# Reading a minibinder's interface with a metal-binding protein

The surface this binder covers is a short helix and its neighbouring loops on a metal-binding protein, a patch that mixes aliphatic, aromatic and charged side chains. The binder is a helical miniprotein of 78 residues.

Target sequence: MNTELKEKLISKAEEMGVVDIVSFTVDQIEFDSRTLLKCMFGCEDWGNGNTCPSRPGSLKPWEYRKIFEEYSWGVIVHTNDKKLSQKISYELEELAFREGCYFAFSLSDCALCSECAGFNDESCRFPKQARPAFHSVGIDVFKTVRKFGLPIETLKKADEEKNWYSAVFVK

Starting binder: GEEEELIEKAEELFDEFGLPPPPPEFSYLEDLAESFVDQMNEEIVRELFEKALSDPEFRRVFQLLFENAPSYFRFFFQ

The two are predicted to dock like this:
Amino acid sequence: MNTELKEKLISKAEEMGVVDIVSFTVDQIEFDSRTLLKCMFGCEDWGNGNTCPSRPGSLKPWEYRKIFEEYSWGVIVHTNDKKLSQKISYELEELAFREGCYFAFSLSDCALCSECAGFNDESCRFPKQARPAFHSVGIDVFKTVRKFGLPIETLKKADEEKNWYSAVFVK
Amino acid sequence: GEEEELIEKAEELFDEFGLPPPPPEFSYLEDLAESFVDQMNEEIVRELFEKALSDPEFRRVFQLLFENAPSYFRFFFQ
Repeated sequence: MNTELKEKLISKAEEMGVVDIVSFTVDQIEFDSRTLLKCMFGCEDWGNGNTCPSRPGSLKPWEYRKIFEEYSWGVIVHTNDKKLSQKISYELEELAFREGCYFAFSLSDCALCSECAGFNDESCRFPKQARPAFHSVGIDVFKTVRKFGLPIETLKKADEEKNWYSAVFVK
Repeated sequence: GEEEELIEKAEELFDEFGLPPPPPEFSYLEDLAESFVDQMNEEIVRELFEKALSDPEFRRVFQLLFENAPSYFRFFFQ
């Protein structure tokens, strides 16, 4: 693990207002393809979002797992705001890329638009920034973040105070 | 009635996917749905995914069954 890069990522996240940031090794990630049930049966926008696993050509959890297992480490970002969570993880991905980690890849529940262009069969408005969610790539975010003592509970309402997570697979 | 029909459809899922029937003490939809999810493996998830893509009526019926799922699926189904 590159300690200097890790410190740069942590400092950047702190500048941007993160609540917590932790580093992980890939063996600490809880892969579980059953997270796809949320997409299949719990999403009113099934088949429509540009980051949805139901879109043609989208990678599936079993494919993402093989890719992520090629990584060694990354960071998990904790905020109370969905949009901030995505903004931070994207900025950390870009920083990692500039530092030579050309395969750095972030995860976030996409919040770039008020309504995804895919809902109207249009190409993504922010194709360089859009990223898939933990559950759409087969990661159990609940079990994963709890390993680090971080809080997470199911939300009864969308507007409750929230613990939002994003991540960057660095290298 | 309506619950009995959904119970029958839930039991059909166990058979369709080659799962053993649920324990007899599981007497309502929440237990059946939770048991099905607990027994799922990746192969079943793949099959469910392909059916959900190709068969909107199957997807709708499955959603009705899982409206009675444990609270974490309920919150995911927002």

Every structure and outcome here is a model's prediction, and none is an experimental measurement. Each variant is made from the incumbent, the best design so far, and compared with it. Mutations always refer to the binder.

## Variant 1

What is the verdict on E42Y/F62Y/Y72H/F77L?

Result: Strongly detrimental, as predicted. In the incumbent, binder Glu42, Phe62 and Phe77 rest against target Trp62, Phe41 and Gly42 respectively, while binder Tyr72 has no lasting contact. The variant cannot be placed reliably on the target, and no single mutation can be blamed.

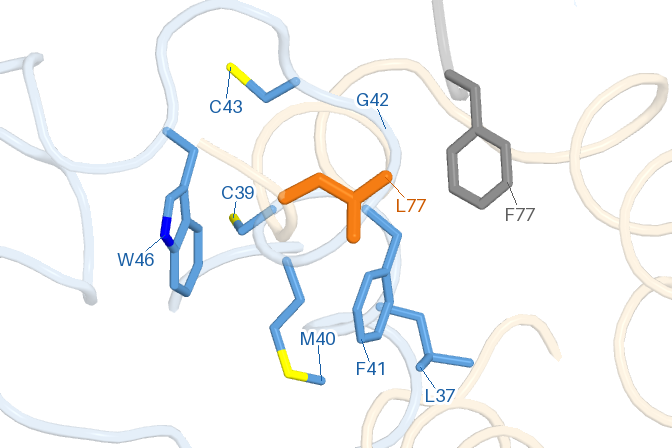
F77L overlaid on the incumbent's pose near target Leu37, Phe41 and Gly42, with the old side chain gray, the new one orange and target residues blue. Throughout, dashed lines are the polar contacts of just the one model drawn; a bond that most other predictions lack is treated as absent in the text.

## Variant 2

Does R46V hurt or help binding?

Result: It is predicted to hurt. Binder Arg46, in helix 3, lies against target Trp62, and with valine the binding arrangement becomes uncertain. A short, branched side chain probably cannot reach the ring as arginine does.

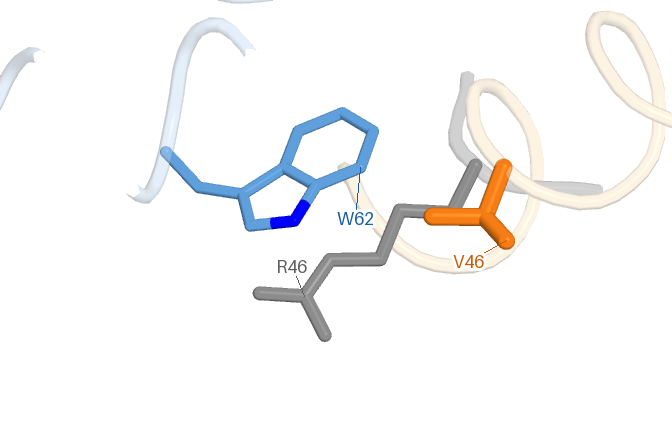
R46V beside target Trp62.

## Variant 3

Is V45R/F49L/F76N/F77Y bad news for binding?

Result: Yes, predicted binding suffers badly. Binder Val45 normally nestles against target Ser33, Arg34 and Leu36, and binder Phe49 spans a patch including target Leu36, Met40 and Trp46. The binder's tail residues Phe76 and Phe77 touch target Lys38 and Gly42. No dependable pose remains. Placing arginine beside target Arg34 is one plausible cause among several.

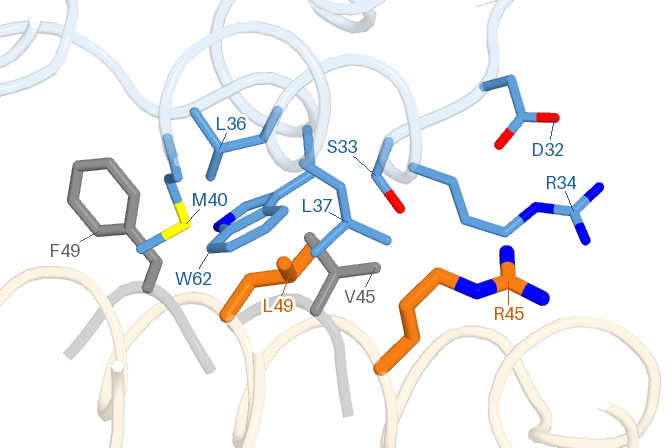
F49L and V45R near target Ser33, Arg34, Leu36 and Met40.

## Variant 4

How does E42M/F49E/F76N/Q78S compare with the incumbent?

Result: It probably underperforms, and the model finds no convincing placement. Glutamate puts a charge where binder Phe49 covers target Leu36, Met40 and Trp46, which is likely costly. The other mutations cloud that reading, since they alter residues touching target Trp62, Lys38 and, faintly, Leu155.

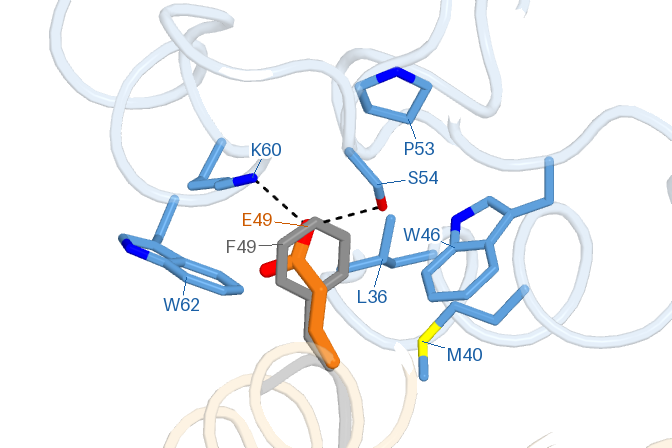
F49E near target Leu36, Met40, Trp46 and Lys60.

## Variant 5

Is V45Q/F73M/F75Y a gain, a loss or neutral for binding?

Result: A large predicted loss, with no trustworthy pose. Binder Phe73 and Phe75 have no persistent target contacts, so suspicion falls on replacing Val45 with a longer, polar side chain beside target Leu36. That mutation is not isolated here.

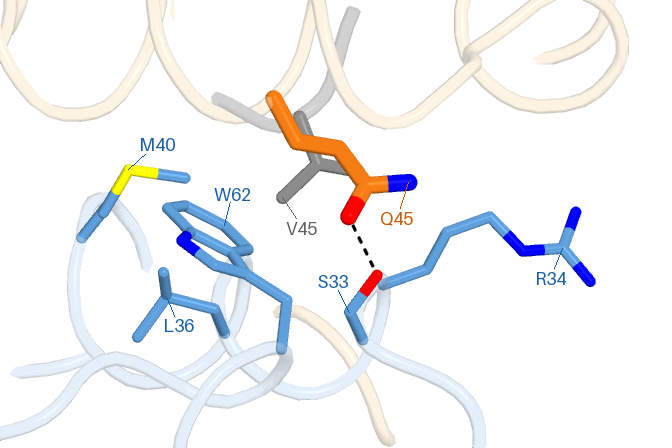
V45Q near target Ser33, Arg34 and Leu36.

## Variant 6

What is the verdict on V45I/F49L/F76E?

Result: Detrimental in the prediction. Binder Ile45 keeps valine's partners and also reaches target Trp62, but binder Leu49 loses the ring's contacts with target Pro53 and Ser54. Binder Glu76 exchanges packing on target Lys38 for a backbone hydrogen bond. Binder Val37 loses its backbone bond to target Arg34, and binder Ala52 leaves target Trp46. Reduced nonpolar coverage may outweigh the additions.

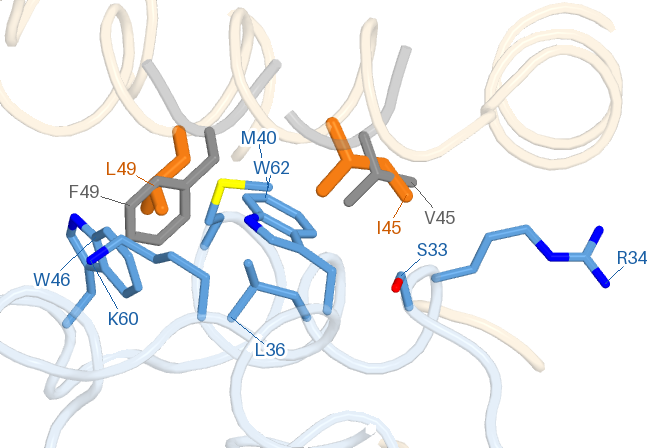
F49L and V45I near target Leu36, Met40, Trp46 and Trp62.

## Variant 7

Does E42D/F73Y/F75R hurt or help binding?

Result: It is predicted to help, and all three mutations enter the incumbent. Binder Asp42 still touches target Trp62 and now hydrogen-bonds to target Ser33, perhaps because the shorter acid positions its carboxylate better. Binder Val45 gains target Trp62, and binder Phe76 gains target Leu37. Binder Tyr73 makes no stable contact, while Arg75 approaches the like charge of target Arg34. The credit belongs to the set.

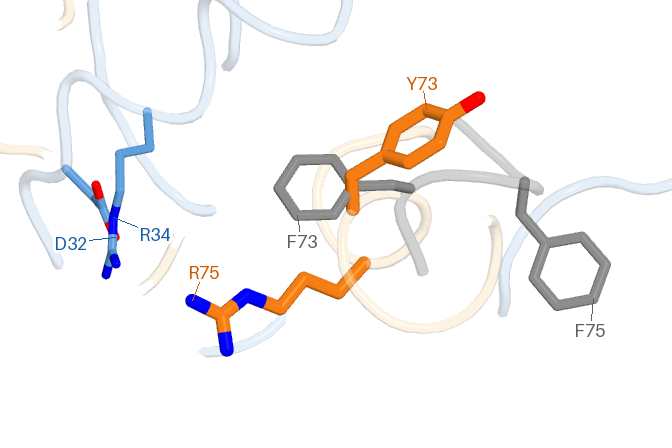
F75R and F73Y near target Asp32 and Arg34, with the old binder overlaid on the new pose.

## Variant 8

Is V37A/F76I/Q78I bad news for binding?

Result: Yes, predicted binding suffers. Binder Ala37 keeps the backbone bond to target Arg34 but no longer reaches target Leu37. Binder Ile76 retains only target Thr35, dropping Arg34 and Leu37. Binder Ile78 merely grazes target Lys38, giving up glutamine's hydrogen bonds to target Lys38 and Asn163 and its contact with Phe142. Binder Phe58 picks up target Phe41, apparently too little compensation.

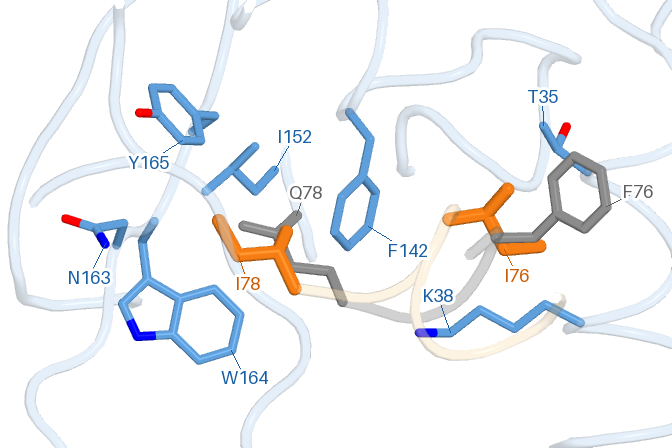
Q78I and F76I near target Thr35, Lys38, Phe142 and Asn163.

## Variant 9

How does V45H compare with the incumbent?

Result: It probably underperforms by a wide margin. Binder Val45 fits among target Ser33, Arg34, Leu36 and Trp62, and histidine alone is enough to leave the pose unresolved. Its polar ring seems too bulky or too poorly matched for this space.

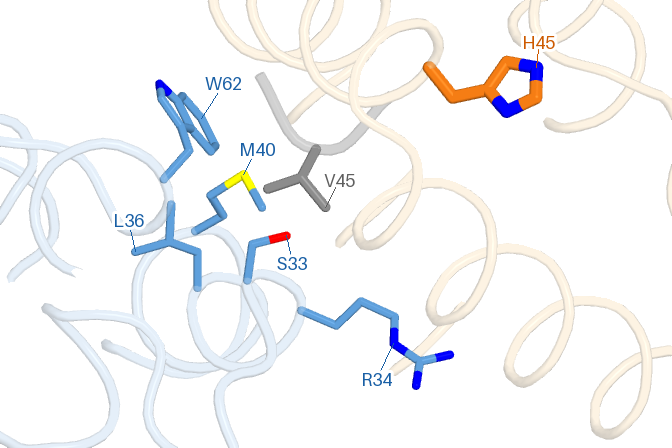
V45H overlaid on the incumbent's pose among target Ser33, Arg34, Leu36 and Trp62.

## Variant 10

Is F62M a gain, a loss or neutral for binding?

Result: A predicted gain, and it is carried forward. Binder Met62, in helix 4, touches target Phe41 just as phenylalanine does. Around it, binder Phe66 gains target Leu37 and Phe41, and binder Ala52 gains target Met40, although binder Gln63 loses its hydrogen bond to the target Phe41 backbone. Flexible methionine may let its neighbours settle closer than a rigid ring allows.

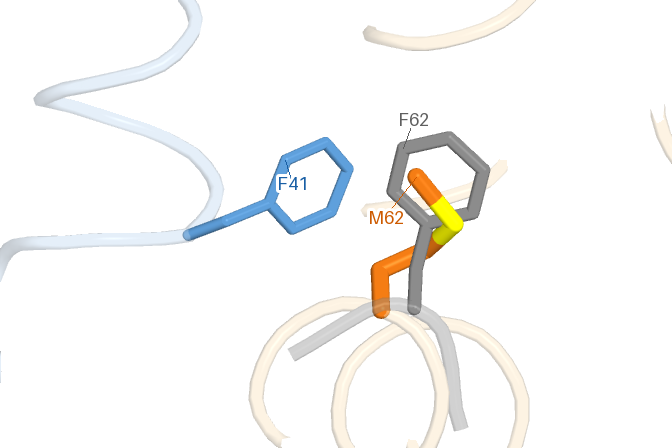
F62M beside target Phe41.

## Variant 11

What is the verdict on V45L/K51R/A52N?

Result: Detrimental, the model predicts. Binder Leu45 reaches target Leu37 instead of Leu36, and binder Phe49 loses target Leu36 too. Binder Asn52 adds a hydrogen bond to the target Met40 backbone but loses target Trp46. Binder position 51 makes no regular contact with either side chain. Uncovering target Leu36 is a possible cause.

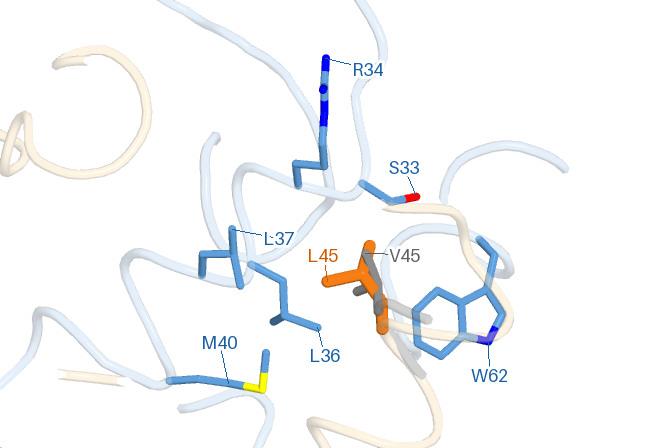
V45L near target Arg34, Leu36, Leu37 and Trp62.

## Variant 12

Does V45Q/R59A/M62F hurt or help binding?

Result: It is predicted to hurt severely, leaving no credible pose. Glutamine again replaces the compact binder Val45, and binder position 62 reverts to the less favored ring. Alanine also removes the side chain with which binder Arg59 hydrogen-bonds to the backbone of target Met40 and Cys43. Any of these could contribute.

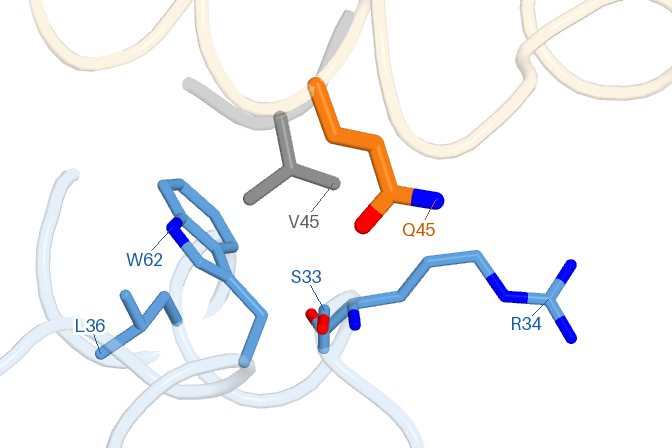
V45Q among target Ser33, Arg34, Leu36 and Trp62.

## Variant 13

Is R59L bad news for binding?

Result: Yes, binding is expected to suffer. Binder Leu59 still touches target Phe41 but loses target Trp46 and the hydrogen bonds to the backbone of target Met40 and Cys43. Contacts from binder Asp42 and Ala52 also fall away. Arginine seems useful because it combines a packing surface with hydrogen-bond donors, which leucine's side chain lacks.

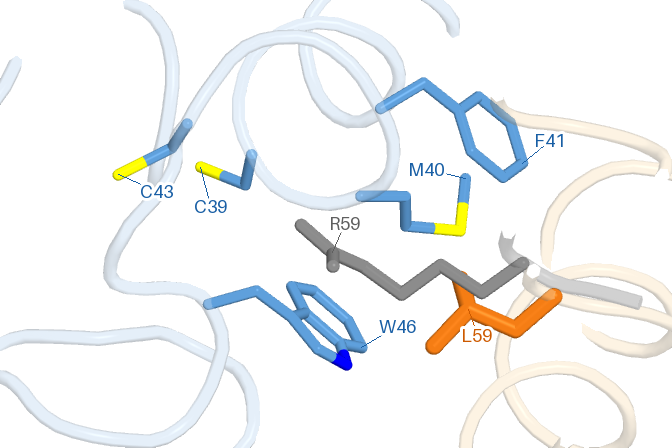
R59L near target Met40, Phe41, Cys43 and Trp46.

## Variant 14

How does R75Y compare with the incumbent?

Result: It probably matches the incumbent, so arginine stays. Binder Tyr75 removes the like-charge pairing with target Arg34, packs against target Arg34 and Thr35, and hydrogen-bonds to target Asp32. However, binder Phe76 gives up target Arg34 and Thr35 while gaining Gly42, and binder Phe77 leaves target Lys38. The tail appears simply to redistribute its contacts.

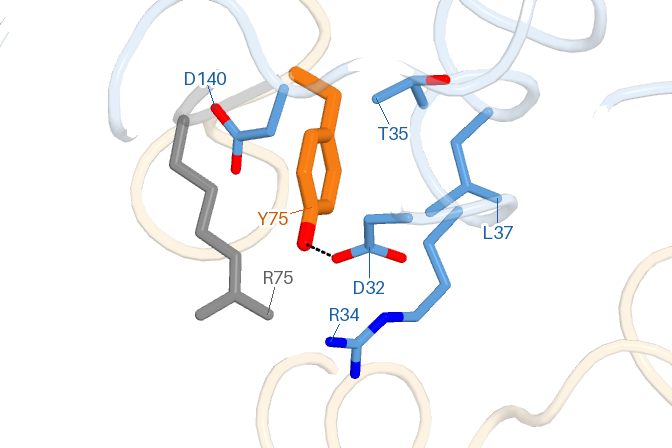
R75Y near target Asp32, Arg34 and Thr35, with the old binder overlaid on the new pose.

## Variant 15

Is V45E a gain, a loss or neutral for binding?

Result: A large predicted loss, with no well-defined complex. Glutamate might seem a natural partner for target Arg34, but binder Val45 also touches target Leu36 and Trp62. Burying a charge against them probably costs more than an ion pair could return.

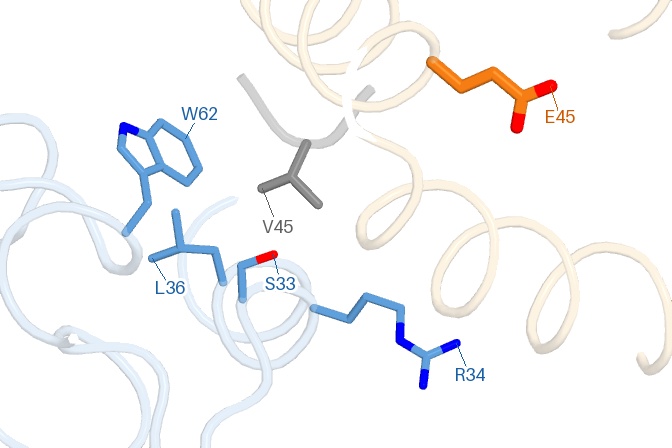
V45E overlaid on the incumbent's pose among target Ser33, Arg34, Leu36 and Trp62.

## Variant 16

What is the verdict on M40S/D42Y/Q78R?

Result: Highly detrimental in the model, which settles on no pose. Binder Met40 normally covers target Arg34 and Leu37, and binder Asp42 bonds to target Ser33. Binder Gln78 touches target Phe142 and Ile152 and bonds to the target Asn163 backbone. Separate parts of the interface change together, so their effects cannot be untangled.

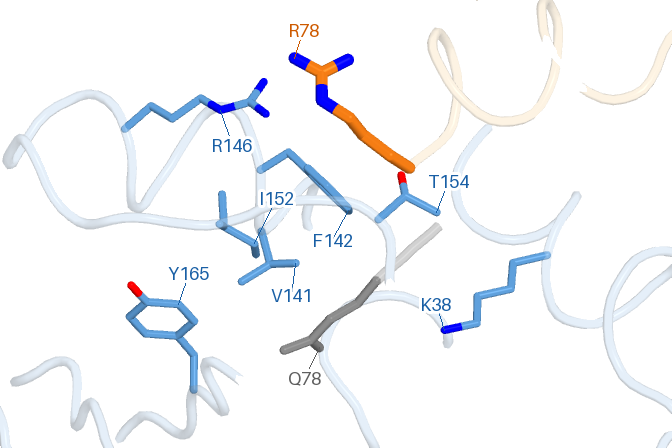
Q78R overlaid on the incumbent's pose near target Lys38, Phe142, Arg146 and Ile152.

## Variant 17

Does D42F hurt or help binding?

Result: It is predicted to hurt greatly. Binder Phe42 touches target Trp62 but cannot supply aspartate's hydrogen bond to target Ser33. Binder Val45 loses target Trp62, and binder Phe66 loses target Leu37. The ring may displace neighbouring packing, which also fits the poor showing of variants carrying tyrosine or methionine here.

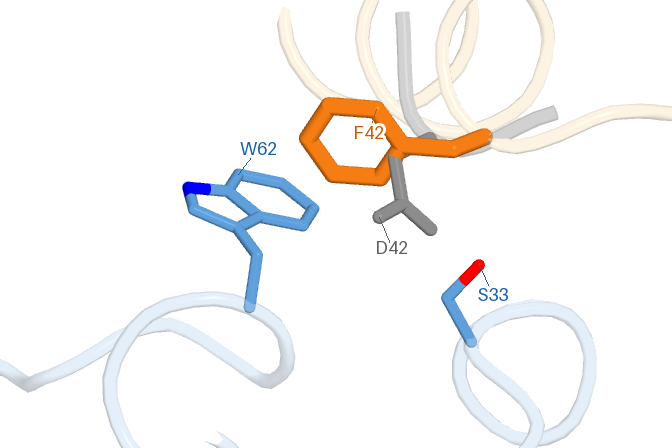
D42F beside target Ser33 and Trp62.

## Variant 18

Is V37I/L48V/F49Y/Q63K bad news for binding?

Result: No, good news: predicted binding rises, and all four mutations are kept. Binder Ile37 preserves valine's contacts, while binder Val48 retains target Phe41 but drops Met40. Binder Tyr49 keeps a ring over target Leu36, Met40, Trp46 and Lys60, though it leaves Pro53. Binder Lys63 restores a hydrogen bond to the target Phe41 backbone.

Elsewhere, binder Phe66 gains target Lys38 and Gly42, and binder Tyr72 bonds to target Arg34, while binder Asp42, Ala52 and Leu53 shed some packing. The new hydrogen bonds may tip the balance, but no mutation is isolated.

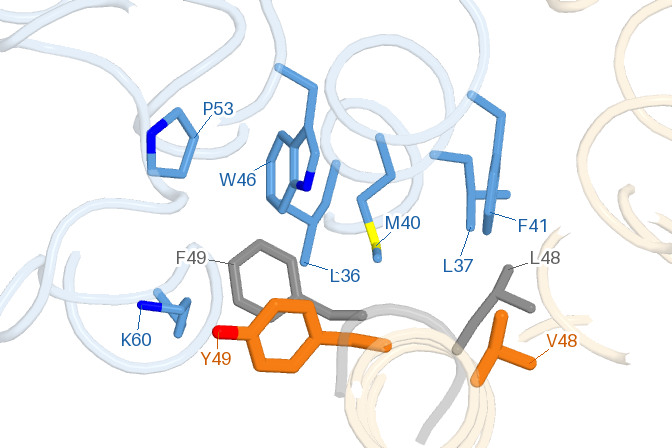
F49Y and L48V near target Leu36, Met40, Phe41 and Trp46.

## The best design

Variant 18 is the overall best, carrying V37I/E42D/L48V/F49Y/F62M/Q63K/F73Y/F75R. It is predicted to bind far better than the starting design, with a confidently modelled interface.

Final binder: GEEEELIEKAEELFDEFGLPPPPPEFSYLEDLAESFIDQMNDEIVREVYEKALSDPEFRRVMKLLFENAPSYYRRFFQ

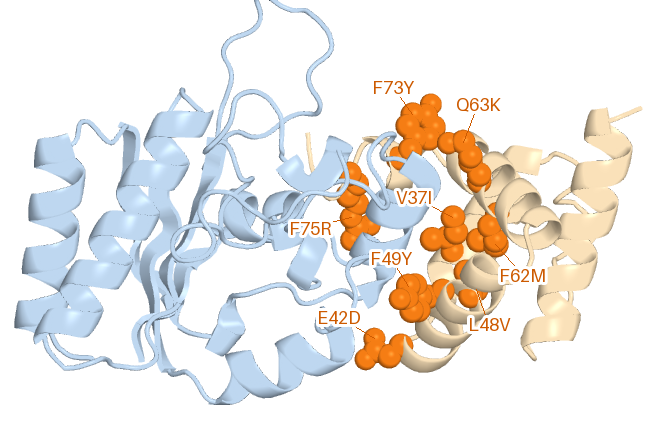
The final complex, with the target pale blue, the binder pale orange and side chains that differ from the start as orange spheres.

## What this target wants

On binder helix 3, the predictions favor a compact, nonpolar valine at 45 against target Leu36 and Trp62, a small hydrogen-bonding aspartate at 42 beside target Ser33, and a long arginine at 46 reaching target Trp62. An aromatic ring at 49 appears to suit target Leu36, Met40 and Trp46, though that position is never changed alone.

Around target Phe41, they favor flexible methionine at binder position 62 and arginine at 59 to bond with the target backbone, joined in the final model by binder Lys63 and Phe66. Binder Ile37 and Met40 cover target Leu37. In the tail, binder Phe76, Phe77 and Gln78 extend the interface toward target Lys38 and Phe142. Binder position 75 accepts tyrosine or arginine, the latter finally forming salt bridges with target Asp32 and Asp140.

The predictions argue most strongly against polar or charged side chains at binder position 45 and bulky rings at 42. They also disfavor trading Arg46 or Arg59 for shorter nonpolar residues.